Q: What is the starting design, and how does it sit on its target?

A: It is a nanobody against an N-acetyltransferase domain-containing protein from Maritalea. The complexes are models, and every binding outcome is a prediction drawn from them.

Target: MYSSEDTLNAIVDLDIALLKDHTEAAGDHFDRDSHRLALKERFESAEITTVWRDDRLIAYSFIWPKDDCWFVGGFAIHPKHRNAAIMGELMVQLLAHTKAGPARRVESNVYKTNQLSMDFHRKLGFEIIRENEKGVAFSQTIDVLKQHPIVRRAIKRVSRGEINGP

Starting binder: QVQLQESGGGLVQAGGSLRLSCAASGYTSGIRIMGWYRQAPGKEREFVAAIFGSRGTNYADSVKGRFTISRDNAKNTVYLQMNSLKPEDTAVYYCAALVSGRAGDFYWGQGTQVTVSS

Predicted complex (target, then binder):
């Protein structure tokens, strides 16, 4: 089990690799120190799932209740590990956390410049519910997400004991 | 494995209070979320409250302002303080824990009966 500080540092490094350019291309400033602080505060109020391979963080997500939905503030997979199995593993664990409350929808915000995340959300069946010049808000029901083939396949792998990470 | 043991249920008059406890043992370092559900006769089990992270809480609308969930990490114990109890709160209350590495499943306690008389 990795320490909270090790996990925080690994997430910051992954976010820099994946999000900095997209954030700045959308016209916002990415500041490492303020991003790190926001993540640290998020650890206190949200649940996190991480996937590690060879002592490297390859994927993570945060989820927390917000208004009448579950909000995802990070759903990231390292480019060299992007596949349906890792996506499904994160989705299964993310959806497991939604048992901790009554909200039935999942929402997230994505910069339009982040084409990989846009494609992930569309592939998983999310719908755009809000849009501005910089980004979109995606939403979908938990029931629909659970029926997605990627998620259903990952559920089967969990039941067989094939998905358990350090 | 995680084992969960509830205590603190009982019979109480409407308007009264009870405090439920749930002690976790076994693989407690892997517990991510702990919470409470309840099941009244003839009804499905429903969410009551959960605590996650160090201080994140979530409550069902029907109990907001009356129930408070809290946690003692040193004892691996969660508590549910139930105030202003109503007959509608009568149910078996179950402790639940989500454990890392077990995608999708809560571990459940055996349940403790809460009966609120008018």
């Amino acid at each position: 089990m990795y320490s909270s500080e090790d996990t925080l540092n690994a997430i910051v490094d992954l976010d820099i690799a994946l999000l900095k350019d997209h954030t700045e291309a959308a016209g916002d400033h990415f500041d490492r120190d303020s991003h790190r602080l926001a993540l640290k505060e998020r650890f206190e109020s949200a649940e996190i799932t991480t996937v590690w391979r060879d002592d490297r963080l390859i994927a993570y997500s945060f989820i927390w209740p917000k208004d009448d939905c579950w909000f995802v503030g990070g759903f990231a997979i390292h480019p060299k590990h992007r596949n349906a199995a890792i996506m499904g593993e994160l989705m299964v664990q993310l959806l497991a956390h939604t048992k901790a409350g009554p909200a039935r929808r999942v929402e997230s915000n994505v910069y339009k410049t982040n084409q990989l995340s846009m494609d992930f959300h569309r592939k998983l069946g999310f719908e755009i519910i809000r849009e501005n010049e910089k980004g979109v808000a995606f939403s979908q029901t938990i029931d629909v997400l659970k029926q997605h083939p990627i998620v259903r396949r990952a559920i089967k792998r969990v039941s067989r004991g094939e998905i358990n990470g350090p | 494995q995680v084992q969960l043991q509830e205590s603190g249920g009982g019979l109480v008059q409407a308007g009264g209070s009870l405090r439920l406890s749930c002690a976790a043992s076994g693989y407690t370092s892997g517990i991510r979320i702990m919470g409470w559900y309840r099941q009244a006769p003839g009804k499905e089990r429903e969410f009551v409250a959960a605590i996650f992270g160090s201080r994140g809480t979530n409550y069902a609308d029907s109990v907001k302002g009356r129930f408070t969930i809290s946690r003692d990490n040193a004892k691996n114990t969660v508590y549910l303080q139930m105030n202003s109890l109503k007959p509608e709160d009568t149910a078996v209350y179950y402790c639940a824990a989500l454990v890392s590495g077990r995608a999708g499943d809560f571990y459940w306690g055996q349940g403790t009966q809460v009966t609120v008389s008018s």

Numbering runs sequentially along each chain, with no antibody scheme. The binder's CDR2 lies along target residues E44 to E47, where binder R55 and R32 (CDR1) form salt bridges. CDR3 rests against the target helix spanning V92 to K99. In the framework, binder Y37 hydrogen-bonds to the backbone of target K99, and binder F47 covers the target loop from A100 to P102.

Q: The first mutation is A50R in CDR2, where the binder's alanine packs against target A100. Is it predicted to strengthen binding?

A: No, predicted binding gets much weaker, and the model finds no reliable pose. Two alanines meeting probably leave no room for a long, charged arginine.

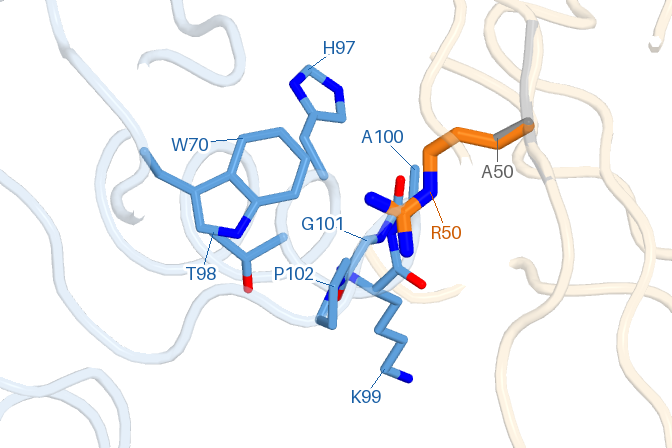
A50R overlaid on the earlier pose near target H97, K99 and A100, with the old side chain gray, the new one orange and target residues blue. Only one of the repeated predictions is pictured each time, with dashes for its possible hydrogen bonds; the text counts only contacts that most of the models share.

Q: Next come S54D and N58L in CDR2. Binder S54 shares a backbone hydrogen bond with target E44, while N58 touches target P65 and hydrogen-bonds to the A100 backbone. What is the predicted consequence?

A: Greatly reduced binding, with no dependable pose. Aspartate may repel target E44, and leucine's side chain cannot hydrogen-bond, but either could be responsible.

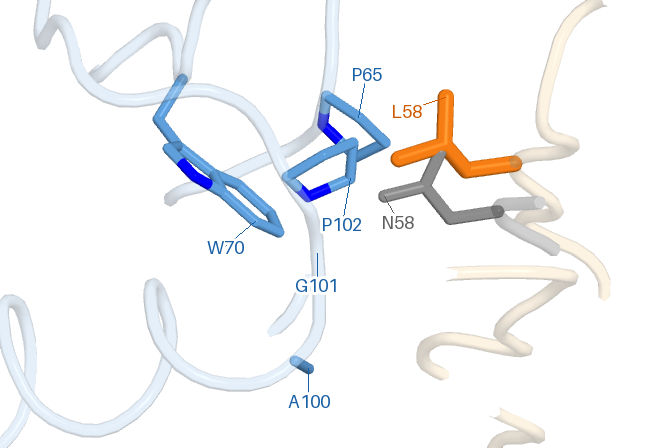
N58L beside target P65, W70 and A100.

Q: Does N58M alone, replacing that same asparagine, weaken or strengthen modelled binding?

A: It weakens it sharply, and no convincing complex forms. This isolates the position, suggesting that the asparagine's compact shape and its bond to the target backbone matter.

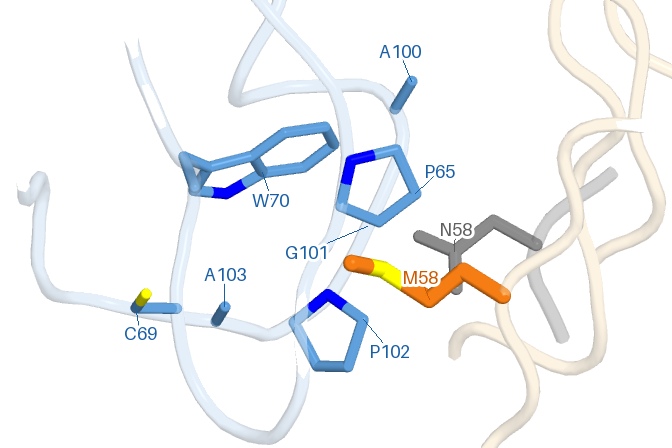
N58M among target P65, W70, A100 and P102.

Q: Now I33R, N58E and G104Y. Binder I33 in CDR1 packs against target E47, H97 and A100, N58 holds the A100 backbone, and G104 in CDR3 bonds through its backbone to target K99. Is predicted affinity lost or gained?

A: Much is lost, and the placement is uncertain. Glutamate normally cannot donate a hydrogen bond as asparagine does, though the other two mutations add bulk that may also interfere.

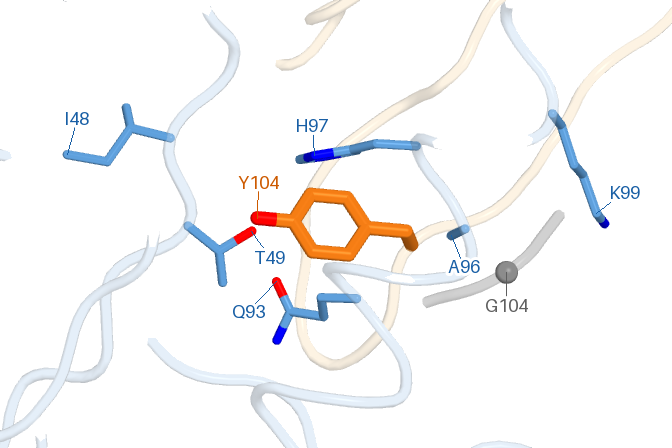
G104Y overlaid on the earlier pose near target Q93, A96 and K99.

Q: Take S29L, S54D and D105T. Binder S29 in CDR1 has no lasting contact, S54 bonds to the backbone of target E44, and D105 in CDR3 grazes target K99. Do they make a weaker binder in the model?

A: Yes, far weaker, without a trustworthy pose. Repulsion between D54 and target E44 is again plausible, but that mutation is not tested alone.

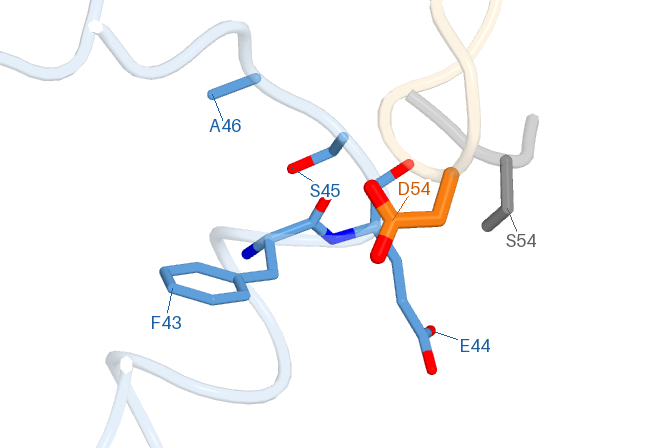
S54D overlaid on the earlier pose beside target E44 and S45.

Q: What about G53R and G101T? Binder G53 in CDR2 makes a backbone hydrogen bond to target E47, and binder G101 in CDR3 just brushes target N164. Does predicted binding strengthen?

A: No, it stays about the same, so neither is kept. The pose shifts and binder T101 gains a backbone bond to target Q93. However, R53 hardly reaches target E47, binder R55 loses its salt bridge to E44, and F52 leaves target A46. Gains and losses may cancel.

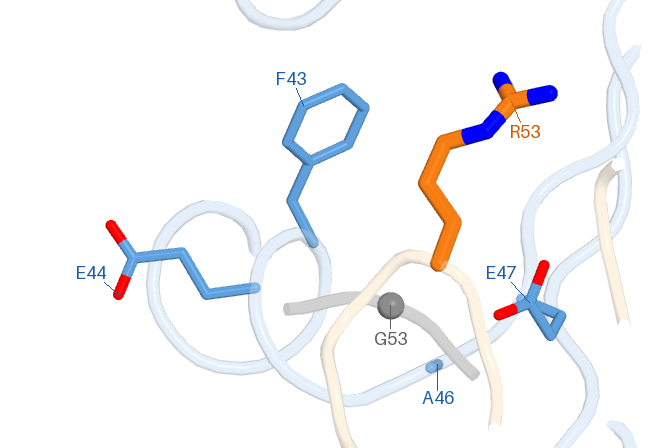
G53R near target E44, A46 and E47.

Q: G53I replaces the same glycine, along with A103M in CDR3, where the alanine touches target V92, Q93 and V158. How would you summarise the prediction?

A: Severely reduced binding and no settled pose. A branched isoleucine could disturb the backbone bond to target E47, but its effect cannot be separated from the methionine's.

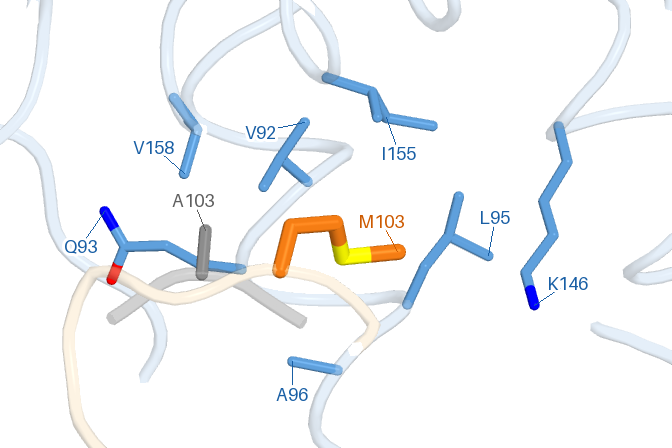
A103M near target V92, Q93 and V158.

Q: In CDR3, binder L98 lies against target A96 and H97. Is L98D expected to weaken or strengthen binding?

A: The model says it weakens it. Aspartate keeps no steady contact, probably because it is too short and polar to cover that helix face.

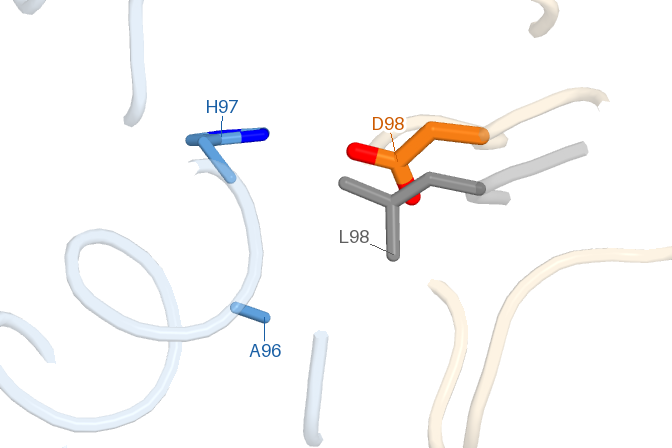
L98D opposite target A96 and H97.

Q: Then F52V, N58D and F106Y. Binder F52 in CDR2 covers target S45, A46, E47 and P65, N58 bonds to the A100 backbone, and F106 in CDR3 leans on target K99. Does computed affinity fall or rise?

A: It falls steeply, leaving no credible pose. Losing the asparagine's hydrogen-bond donor would fit the earlier rounds, although the other mutations may contribute.

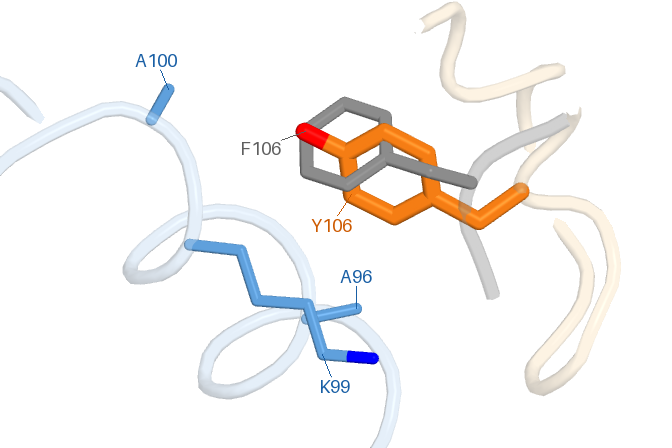
F106Y overlaid on the earlier pose near target A96, K99 and A100.

Q: Consider R55D, A103V and G104W. Binder R55 has a salt bridge and backbone bond to target E44, A103 touches target V92, Q93 and V158, and G104 bonds to target K99. Is this a weaker binder in the model?

A: No, predicted binding is essentially unchanged, and the starting design stays. In a shifted pose, D55 and V103 scarcely touch the target. Binder W104 settles on target Q93 and A96, F52 reaches target W70, and S54 bonds to the A46 backbone, which perhaps compensates.

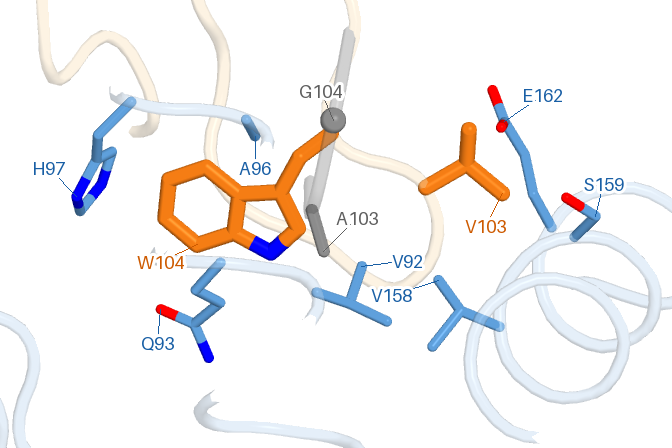
G104W and A103V near target Q93, A96 and V158.

Q: F52I alone replaces the ring that covers target S45 to E47 and P65. Does it strengthen modelled binding?

A: Yes, and this becomes the best design so far. Isoleucine keeps target S45, A46 and P65 while giving up E47. A compact hydrophobic group may fit better, though the contacts alone don't explain the gain.

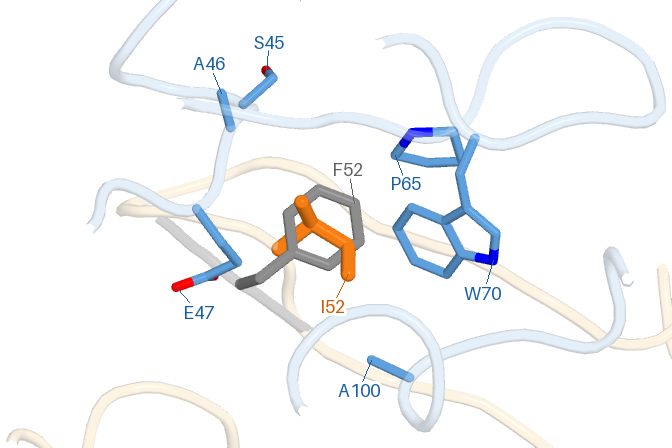
F52I among target S45, A46, E47 and P65.

Q: On that design come I33L, Y59N and L98R. Binder I33 touches target E47, H97 and A100, Y59 in CDR2 skims target P102, and L98 rests on target A96 and H97. What is the predicted result?

A: Much reduced binding. Binder R98 forms a salt bridge with target E47 and bonds to the A96 and H97 backbones, R32 gains backbone partners, and N59 still skims P102. But the pose moves: binder L33 loses target H97, A50 leaves A100, and G53 and S54 lose bonds to E47 and E44. The new polar contacts seem to cost the original fit.

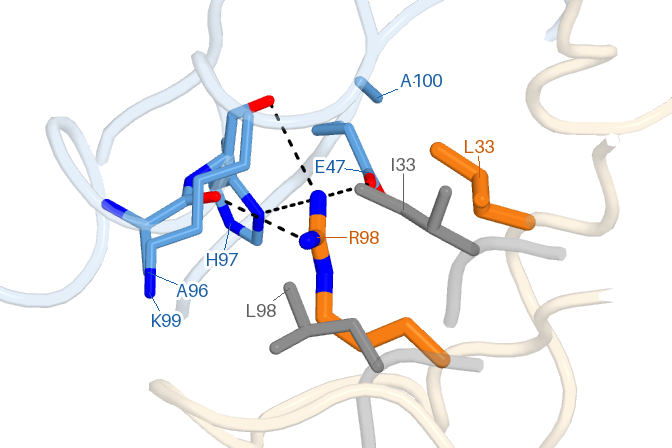
L98R and I33L near target E47, A96, H97 and A100.

Q: Next are S54R, A103M and G104A. Here binder S54 bonds to the backbone of target E44, A103 touches target V92 and V158, and G104 grazes target A96 and K99. Does predicted binding weaken or strengthen?

A: It strengthens, and all three are carried forward. Binder R54 keeps the backbone pairing and adds packing and a salt bridge with target E44. M103 extends to target S159 and A104 meets Q93, while I52 lets go of S45. Complementary charge and fuller packing probably help, but no single mutation can take the credit. A103M's success in this company makes G53I the likelier cause of the earlier loss.

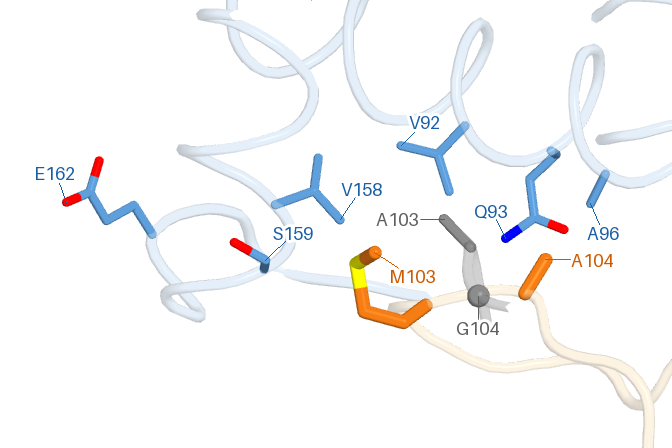
A103M and G104A beside target V92, Q93, V158 and S159.

Q: Now G56N, G101Q and M103E. Binder G56 in CDR2 brushes target E44 and S45, G101 now has a backbone bond to target Q93, and M103 lies on target V92, V158 and S159. Is modelled affinity lost or gained?

A: A great deal is lost. Binder N56 packs and bonds with target S45, and R32 gains a salt bridge to E47. Yet Q101 hardly touches target Q93, and E103 has no stable contact. A charged group probably suits the valine patch poorly.

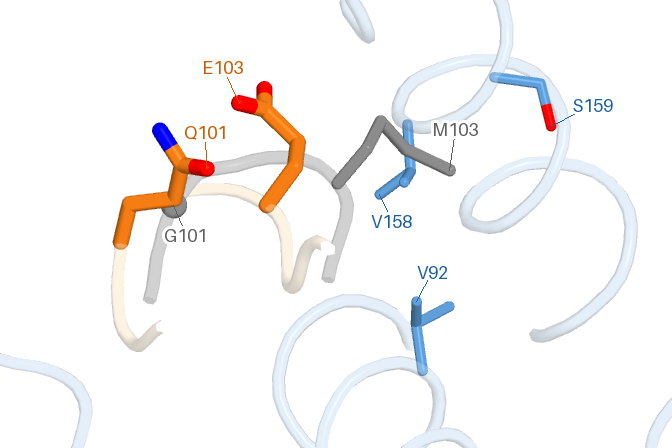
G101Q and M103E with target V92, V158 and S159.

Q: In CDR3, V99L changes a binder residue with no steady contact, and F106W changes the ring on target K99. Is the result predicted to be a weaker binder?

A: No, a stronger one, and both are kept. W106 packs against target K99 and A100 and hydrogen-bonds to the A96 backbone, as an indole can and a phenyl ring cannot. Binder R32 gains a bond to the backbone of target I48, while R55 loses some packing on E44. L99 still has no steady contact, so tryptophan is the likelier contributor, though it is not isolated.

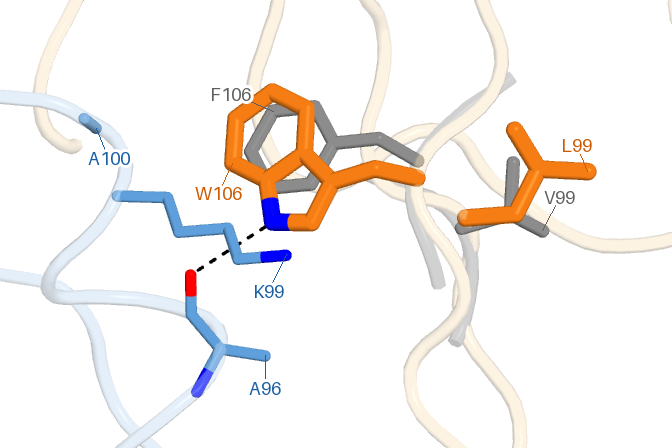
F106W and V99L near target A96, K99 and A100.

Q: Do I33V and R102F strengthen predicted binding? Binder I33 sits on target E47, H97 and A100, and R102 in CDR3 makes a backbone bond to target Q93.

A: No, it gets much weaker, and the binder takes a different pose. V33 loses steady contact, while F102 lands around target N109 to Y111, K134 and G135, bonding to N132. A shorter side chain may loosen the original site while the exposed ring favors another.

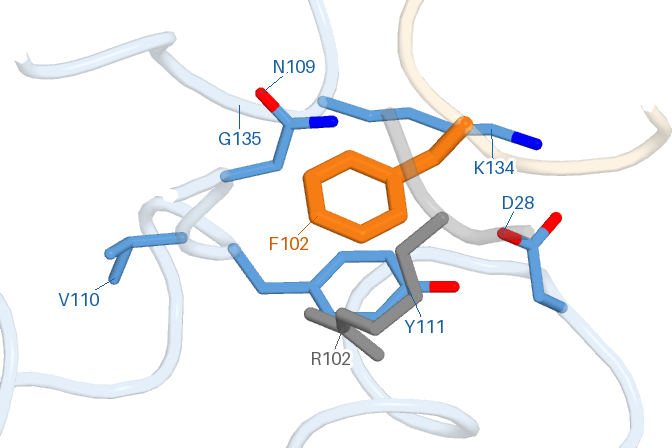
R102F near target N109, V110, Y111 and K134, with the two designs superimposed.

Q: Consider R32Y, Y59M and A104Y. Binder R32 bonds to the backbone of target I48, Y59 skims target P102, and A104 packs against target V92 and Q93. What does the model predict?

A: Strongly reduced binding, with no reliable pose. Losing the arginine's bond or crowding the helix could explain it, although an earlier variant accommodates tryptophan at binder position 104 in a shifted pose.

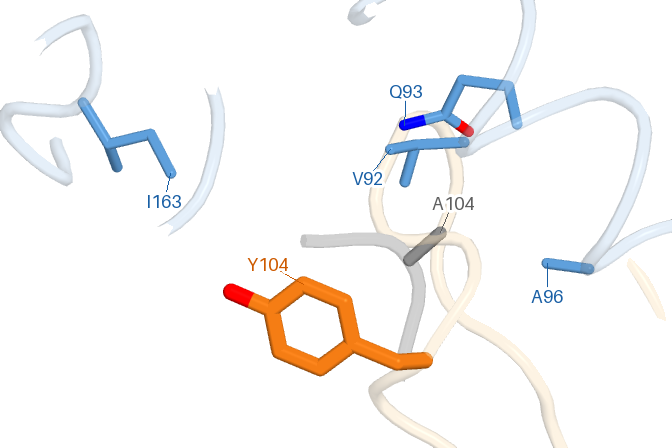
A104Y overlaid on the earlier pose near target V92, Q93 and A96.

Q: Which design is best overall?

A: The one carrying F52I, S54R, V99L, A103M, G104A and F106W. It is predicted to bind far better than the start, with a confidently modelled interface.

Final binder: QVQLQESGGGLVQAGGSLRLSCAASGYTSGIRIMGWYRQAPGKEREFVAAIIGRRGTNYADSVKGRFTISRDNAKNTVYLQMNSLKPEDTAVYYCAALLSGRMADWYWGQGTQVTVSS

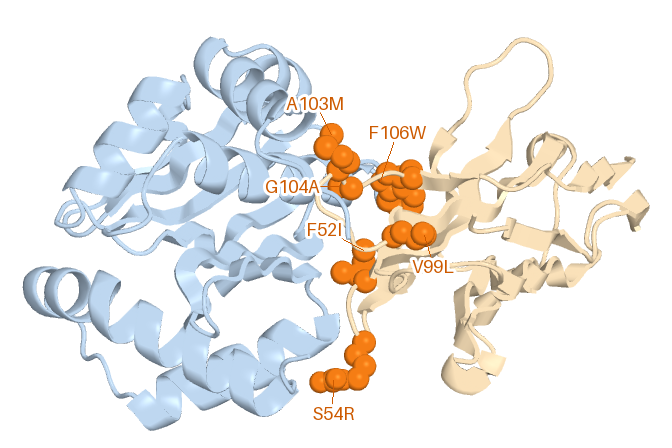
The final complex, with the target pale blue, the binder pale orange and side chains that differ from the start as orange spheres.

Q: So what does this target want from a binder?

A: The predictions favor arginines at binder positions 54 and 55 facing target E44, with G53 keeping its backbone bond to E47. They favor a small A50 against target A100, a compact hydrophobic I52 on A46, P65 and W70, and N58 bonding to the A100 backbone. Binder R32, I33, Y37 and F47 complete that surface.

In CDR3, they favor nonpolar packing from L98, M103 and A104 on target V92, Q93, A96, V158 and S159. Binder positions 101 and 102 supply backbone bonds to target Q93, and W106 both packs and hydrogen-bonds at the helix end.

The clearest things to avoid are arginine at binder position 50, aspartate at 98 and replacing N58. Combined mutations also caution against acids at 54 or 103 and changes to I33. Extra contacts bring no predicted gain here when they displace the binder from its pose.